Biochemist: The target is a cupin from Actinomycetota, possibly one domain of a larger protein. What is its site like?

Structural biologist: It spans strands, loops and a little helix, mixing hydrophobic and charged side chains. All structures and binding outcomes here are computed predictions, not measurements.

Biochemist: The target sequence is: MTALNLDSLSAEQVIERFALLPLEGEGGYFSLVQRDEHGNAIYFLMTPGQFSAWHRLKERETWVLIGGDPLVLHIKDEQYGRIELSRSGELSASVAPGEWMAAETLGEWSLVLCYLAPPFSAMELASSALVDAWREHIPELPRLVHE

Our first baseline, a helical minibinder, is: SPEDFRRFARFYARAMRRIRRRLKRNPENPDEEEVVRIMAELIEVDDEEMRRAVREALRESPGDYRNQMFNLQLAFAELRQEARRRQ

In silico complex, binder last:
């Protein structure tokens, strides 16, 4: 990815360069790479305040860091865990079907490729009540819910 | 141009918020024709293929306006890609 010096761009410039549009509901900004009967992929951008709210899918979702600041992928099943993606560390991670996930940039912006195989069918956003219930037993779990 | 994109992005954001408000009010029986009309303005195409795609996106998740919105946003992106490919 060094052919494109994304690090020199502002979030607004990344939005324009990748033609990213607000993703109503989940948060962040997206553009479609591909969708067909085998799967789908989007570019997805997070900025401060435009995080990926807690949600789960029926499909496996793989996150690949393309550029920008490190991000944290929060994953919850019976347990809570976090995975940091960064250009100097892990570049990618997968979230298994049915696991809860949320994500946020650790800086000014993070650009990822998110892909599903099989293709997206439905998403479940966690309610504030559900997340608050989780936090009674896992206080370190971040709230990450859009009001 | 960057200015053209910013104008389009604002138009898109307003359209999606309009649709979301309508879907949230009656997700069990959404006003499909109103959603089709808004999408036609956004895509600048109003043919049977576009109308079918929009109706299908709404019907995949009856009663669930959040999934209706995600399906519509994916449908829009597909329709936009297809329109560009034909040119």
């Amino acid at each position: 990815m060094t052919a494109l010096n994304l690090d020199s761009l502002s979030a607004e410039q990344v939005i324009e360069r990748f033609a990213l549009l607000p993703l109503e509901g989940e948060g962040g900004y997206f553009s479609l790479v591909q969708r067909d009967e085998h799967g789908n992929a989007i570019y997805f951008l997070m900025t401060p305040g435009q995080f990926s709210a807690w949600h789960r899918l029926k499909e496996r979702e793989t996150w690949v860091l393309i550029g920008g600041d490190p991000l944290v992928l929060h994953i919850k099943d019976e347990q809570y865990g976090r995975i940091e993606l960064s250009r100097s560390g892990e570049l990618s991670a997968s979230v298994a079907p049915g696991e809860w996930m949320a994500a946020e940039t650790l800086g000014e912006w993070s650009l990822v490729l998110c892909y599903l195989a099989p293709p997206f069918s439905a998403m479940e956003l966690a309610s504030s009540a559900l997340v608050d219930a989780w936090r009674e037993h896992i206080p370190e779990l971040p709230r990450l819910v859009h009001e | 141009s960057p200015e053209d994109f910013r104008r389009f992005a604002r138009f898109y954001a307003r359209a999606m918020r309009r649709i979301r408000r309508r879907l949230k009010r009656n997700p069990e029986n959404p006003d499909e024709e109103e959603v089709v009309r808004i999408m036609a303005e956004l895509i600048e195409v109003d043919d049977e293929e576009m109308r079918r795609a929009v109706r299908e996106a709404l019907r995949e998740s009856p009663g669930d306006y959040r999934n209706q919105m995600f399906n519509l946003q994916l449908a829009f992106a597909e329709l936009r890609q297809e329109a560009r490919r034909r040119q």

Mutations are always in the binder, and the residues they touch are the target's. We begin with Y12F, F70E and A77S. Y12 touches L21 and P22, F70 touches L23, F120 and M123, and A77 touches L32. Is my colleague right to expect weaker binding?

Structural biologist: No, predicted binding is comparable, so the baseline stays. E70 loses L23 and sits near the like-charged E26, while F12 and S77 reach F30, and S77 hydrogen-bonds to L32's backbone. Gains may offset losses.

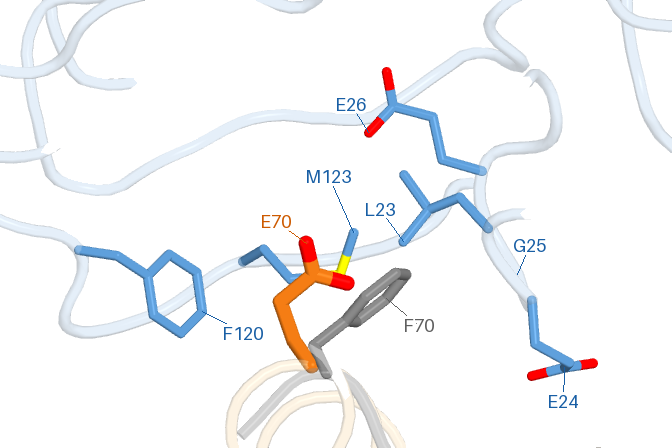
F70E near target L23, E26, F120 and M123, with the old side chain gray, the new one orange and the target blue. Here and below, any dashes link polar atoms that lie close in one sampled model; the text counts only contacts that most of the models share.

Biochemist: Rank R6Y, R17N and Q73K against the baseline. R6 forms a salt bridge with E16, R17 grazes E24, and Q73 contacts L23, E24 and F30, hydrogen-bonding to E24's backbone.

Structural biologist: The baseline is predicted to bind far more strongly. The variant has no reliable placement, so I can only suspect the loss of those polar anchors.

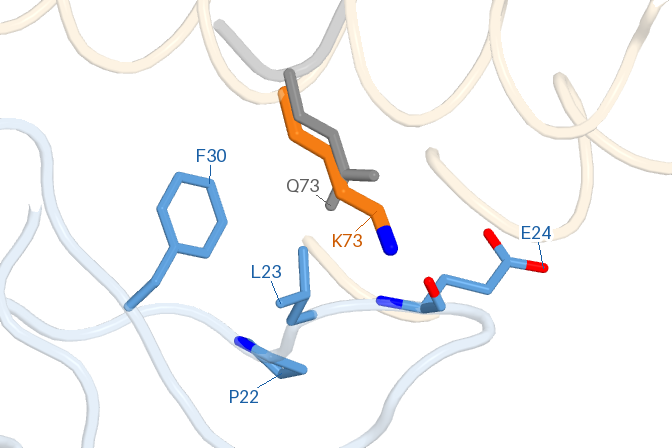
Q73K near target L23, E24 and F30.

Biochemist: Do R66H and M69L improve affinity? R66 rests on L125, and M69 on E24.

Structural biologist: Yes, predicted affinity improves, making this the baseline. Both keep their partners, while binder A13 and R17 settle against P22 and E24. Shorter, less flexible side chains may seat the helices better.

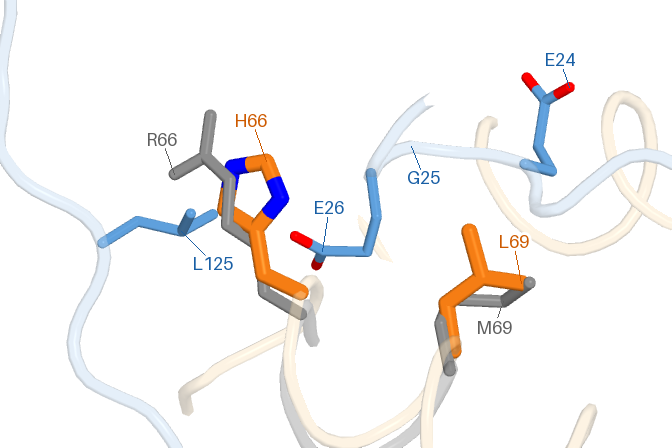
R66H and M69L near target E24 and L125.

Biochemist: Next come A13M, L69F and R80K. A13 touches P22, L69 touches E24, and R80 skims A19 and L21. Does binding weaken, as my colleague thinks?

Structural biologist: Yes, predicted binding is far poorer. M13 and F69 keep their partners, K80 has no stable contact, and binder R20 stops packing on E24. Extra bulk may crowd this area.

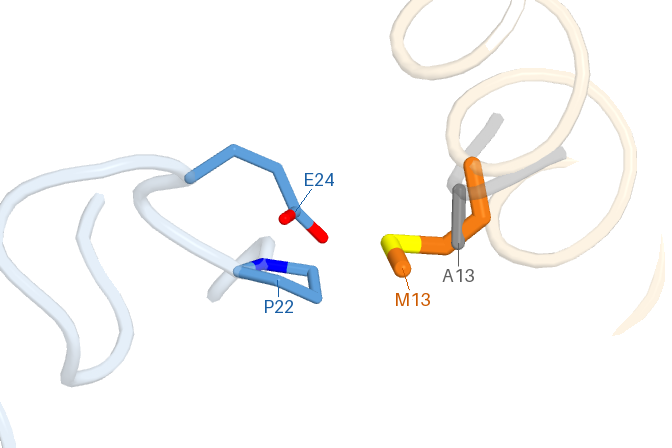
A13M near target P22 and E24.

Biochemist: Which is stronger, the baseline or R20K, L74N and E78D? R20 packs and ion-pairs with E24, L74 touches R35, and E78 ion-pairs with R35 and packs on it and L32.

Structural biologist: The baseline, by a large predicted margin. Both salt bridges survive, but N74 hardly reaches R35 and D78 loses its packing. Charge pairing alone seems insufficient.

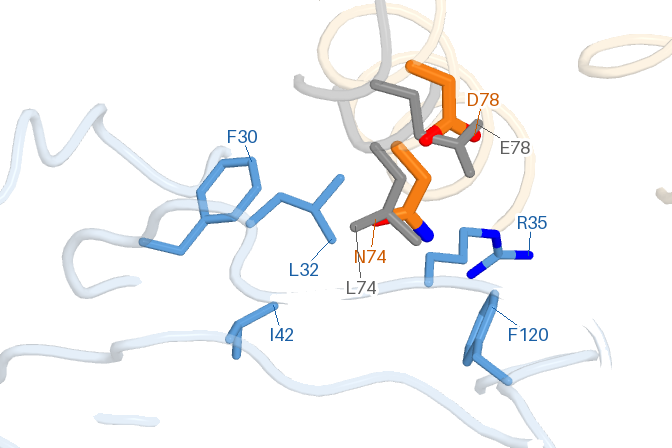
E78D and L74N near target L32, R35 and F120.

Biochemist: Is affinity better with R20A, Q73H and Q81V? R20 and Q73 hold E24, and Q81 hydrogen-bonds to the backbone of L32 and V33.

Structural biologist: No, computed affinity is far poorer. A20 and V81 make no lasting contact, and the binder sits differently, with H73 against Y43 and I66. Removing several polar anchors probably unseats it.

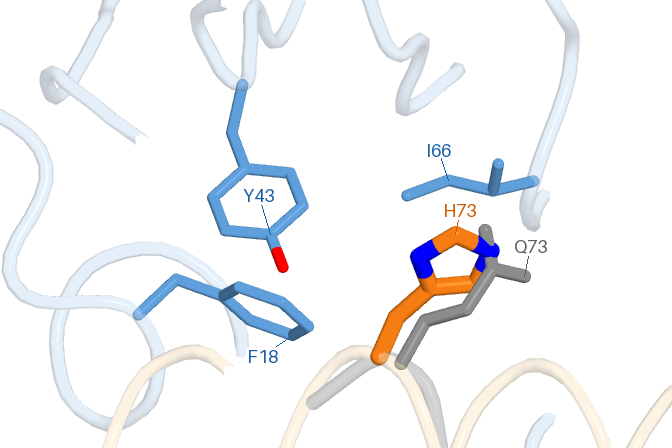
Q73H near target Y43 and I66, with the old binder laid onto the new pose.

Biochemist: My colleague expects weaker binding from N67M, Q73R and L74W. N67 touches A122 and bonds to M123's backbone, Q73 bonds to E24's, and L74 touches R35. Your opinion?

Structural biologist: The prediction agrees: far weaker. Both backbone hydrogen bonds vanish, W74 spreads across L32, Q34 and R35, and the binder shifts, breaking its R6 bridge to E16. These larger side chains may not fit the original arrangement.

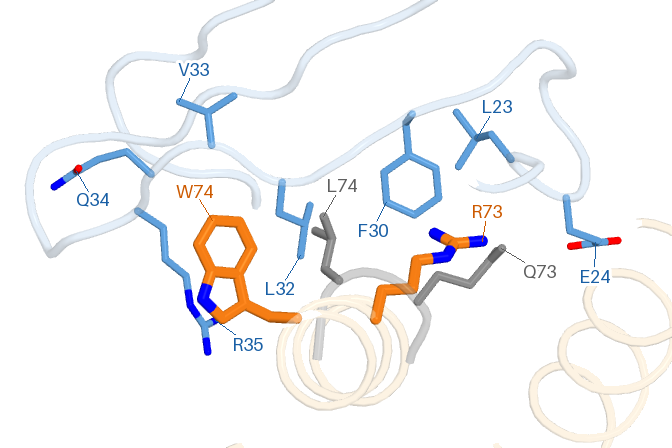
Q73R and L74W near target E24, F30, L32 and R35.

Biochemist: How do M16W, R17E and L74T rank? M16 and R17 lie against E24, and L74 against R35.

Structural biologist: The baseline is modelled as much stronger. W16 keeps E24, but E17 loses it, as does binder R20's packing, and T74 scarcely meets R35. Leucine may have the right reach at 74, though crowding by tryptophan could also contribute.

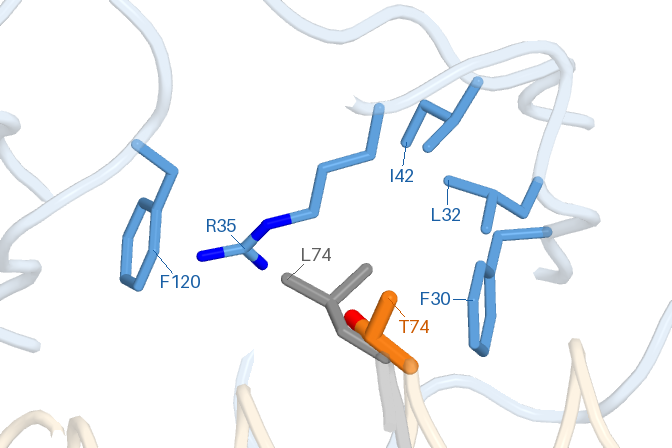
L74T near target R35 and F120.

Biochemist: Do H66K and Q73I raise affinity? H66 touches L125, and Q73 holds L23, E24 and F30.

Structural biologist: No, predicted affinity is poorer. K66 keeps L125. I73 still packs on L23 and F30 but cannot hydrogen-bond through its side chain, and binder M16 and R17 also leave E24. Hydrophobic contact seems no substitute for the amide.

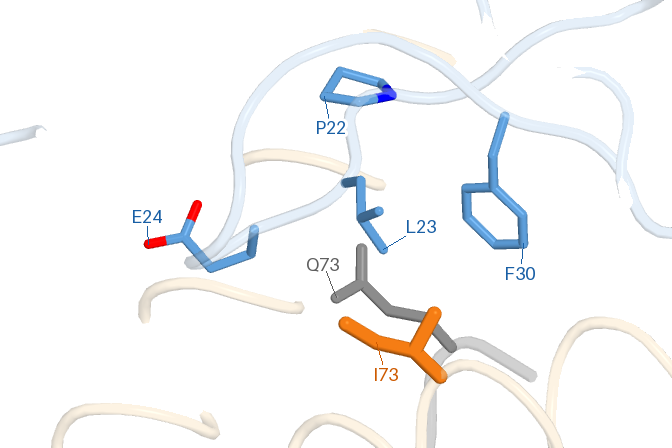
Q73I near target L23, E24 and F30.

Biochemist: R17E returns with N67S. R17 touches E24, while N67 touches A122 and M123 and bonds to the latter's backbone. Is my colleague right that binding suffers?

Structural biologist: No, it is predicted to be comparable, and the baseline stands. E17 only brushes E24, but S67 preserves the hydrogen bond and touches F120. A small polar residue apparently suffices there.

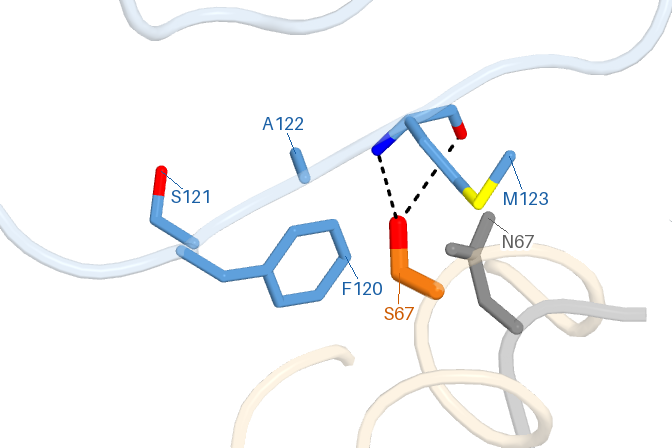
N67S near target F120, A122 and M123.

Biochemist: Rank R20E and A77S against the baseline. R20 pairs with E24, and A77 lies on F30 and L32.

Structural biologist: The baseline wins by far in the prediction. E20 puts negative charge beside E24, although binder R17 takes over the bridge, and S77 loses F30. Repulsion is the likelier cause, since A77S appeared earlier in a neutral round.

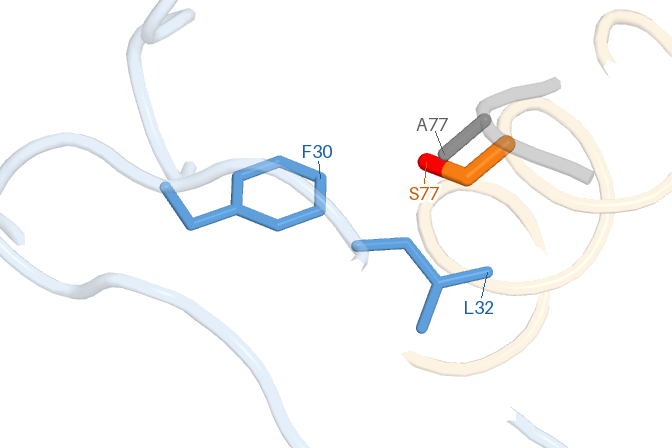
A77S near target F30 and L32.

Biochemist: Does affinity rise with F5P, D47V and F70M? F5 covers I15, E16, A19 and L21, D47 has no stable contact, and F70 touches L23, E26, F120 and M123.

Structural biologist: No, predicted affinity is about equal, so nothing is kept. P5 retains only E16, and V47 stays off the target. M70 leaves E26, while binder N71 and L74 gain F120, perhaps compensating.

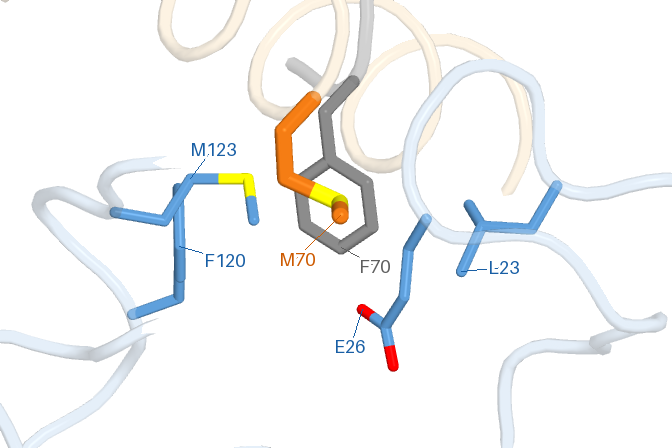
F70M near target L23, E26, F120 and M123.

Biochemist: My colleague expects F5W, Y12W and Q73N to bind worse. F5 and Y12 flank L21, and Q73 bonds to E24's backbone. Do you agree?

Structural biologist: Yes, predicted binding is weaker. The tryptophans add packing and hydrogen bonds to the backbone of L20 and P22, yet N73 loses E24. Asparagine is probably too short.

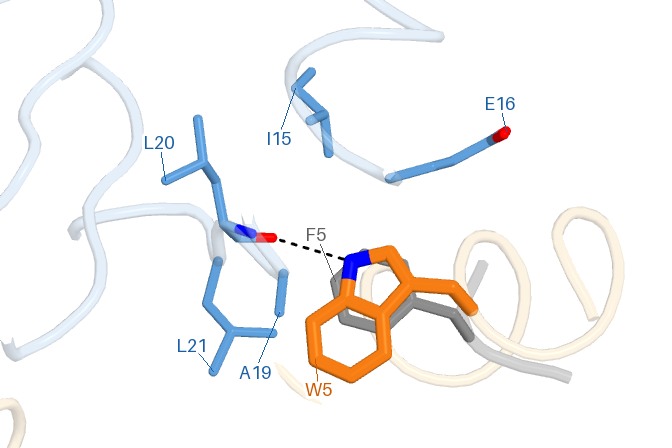
F5W near target I15, E16, A19, L20 and L21.

Biochemist: Which binds better, the baseline or R14A, M39F and F70M? Only F70 has persistent contacts, with L23, E26, F120 and M123.

Structural biologist: The variant is predicted stronger and becomes the baseline. M70 keeps all but E26, and binder N71 and L74 again gain F120. Flexible methionine may let its neighbours close in. A14 and F39 stay off the target but could affect the fold, so credit remains uncertain.

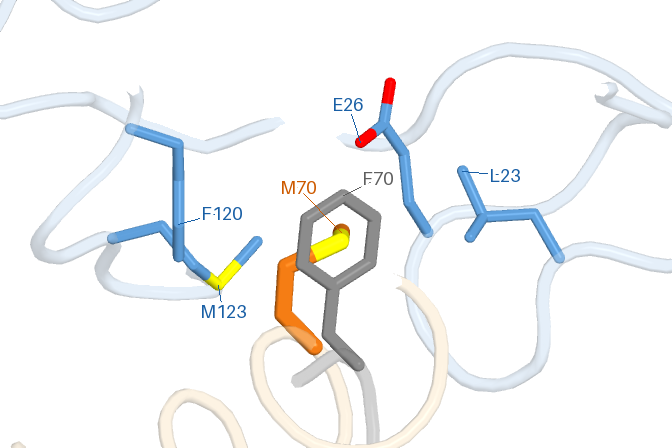
F70M near target L23, E26, F120 and M123.

Biochemist: Do Y12A, E60A and N71E give better affinity? Y12 touches L21 and P22, E60 nothing consistently, and N71 touches F120.

Structural biologist: No, computed affinity is about equal, and the baseline remains. A12 loses its contacts and A60 makes none, while E71 keeps F120 and ion-pairs with R35, possibly balancing the loss.

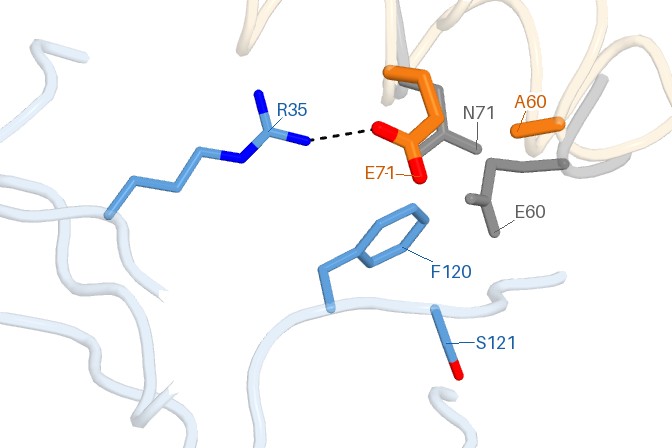
N71E and E60A near target R35, F120 and S121.

Biochemist: Consider A13G, Y65D and Q81K. A13 now grazes P22, Y65 has no stable partner, and Q81 bonds to the L32 and V33 backbone. Weaker, as my colleague suspects?

Structural biologist: No, comparable in the prediction, so they are not kept. Positions 13 and 65 gain no contacts. K81 keeps V33 and trades L32 for Q34, suggesting that another long hydrogen-bond donor can serve.

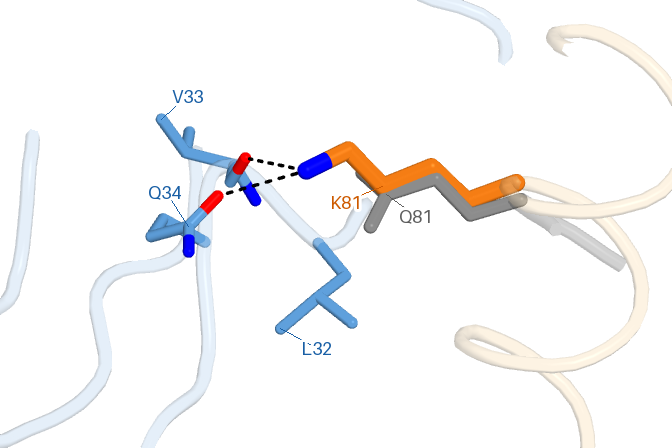
Q81K near target L32, V33 and Q34.

Biochemist: Rank E34L and N71Q. The binder's E34 lacks lasting contacts, and N71 touches F120.

Structural biologist: They are predicted to match the baseline, which stays. L34 remains off the target. Q71 keeps F120 and hydrogen-bonds to R35, but binder Q81 loses its bond to V33, perhaps cancelling the gain.

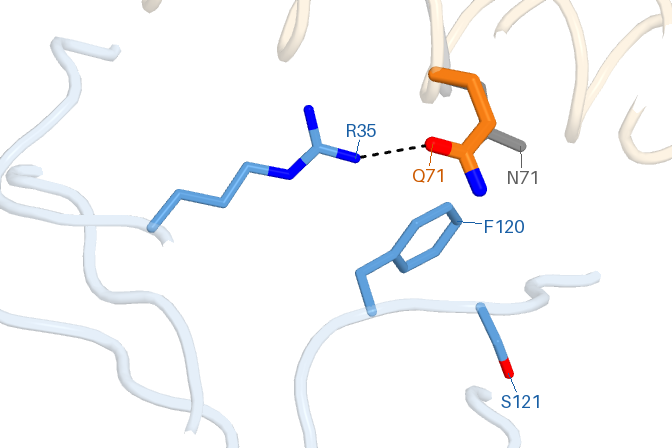
N71Q near target R35, F120 and S121.

Biochemist: Do R7Q, M50I and Q81K improve affinity? Only Q81 is steadily engaged, with the L32 and V33 backbone.

Structural biologist: No, predicted affinity is about equal. Q7 and I50 stay uninvolved. K81 keeps only V33, while binder H66 and R80 add bonds to the backbone of L125 and A19, which may compensate.

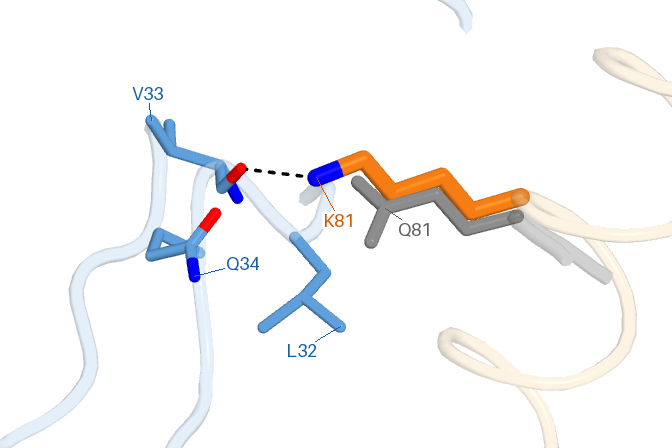
Q81K near target L32, V33 and Q34.

Biochemist: Which design is best overall?

Structural biologist: The one carrying R66H, M69L, R14A, M39F and F70M. It is predicted to bind far better than the start, with a confidently modelled interface. Its sequence is: SPEDFRRFARFYAAAMRRIRRRLKRNPENPDEEEVVRIFAELIEVDDEEMRRAVREALRESPGDYHNQLMNLQLAFAELRQEARRRQ

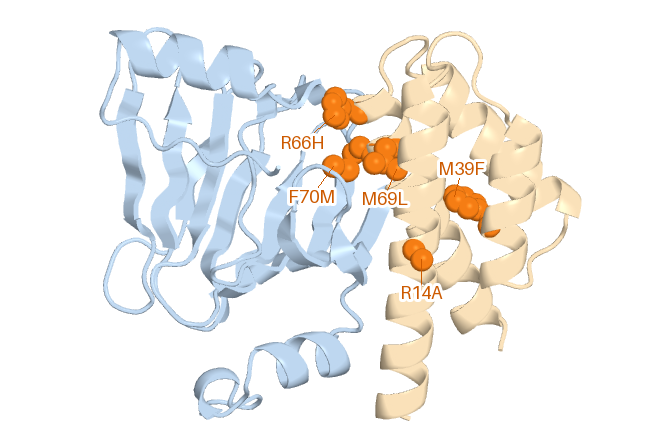
The final complex, with the target pale blue, the binder pale orange and side chains that differ from the start as orange spheres.

Biochemist: So what does this target want from a binder?

Structural biologist: The predictions favor the first and fourth helices converging on target E24, with binder R20 pairing with its charge and Q73 bonding to its backbone. They also favor binder L74 and E78 against R35, L69 on E24, M70 on L23, F120 and M123, and H66 on L125. Hydrogen-bond donors suit binder positions 67, small, and 81, long, where they meet target backbone.

The binder's F5, F8 and Y12 cover L21 and its neighbours, and its R6 pairs with E16, though positions 5 and 12 appear tolerant, as does 71.

Every round that replaces binder R20, Q73 or L74 is predicted to be worse, so avoid changing them, especially to an acid at 20, and be wary of bulk at 13, 16 and 69. Because mutations always come in groups, these preferences remain inferences.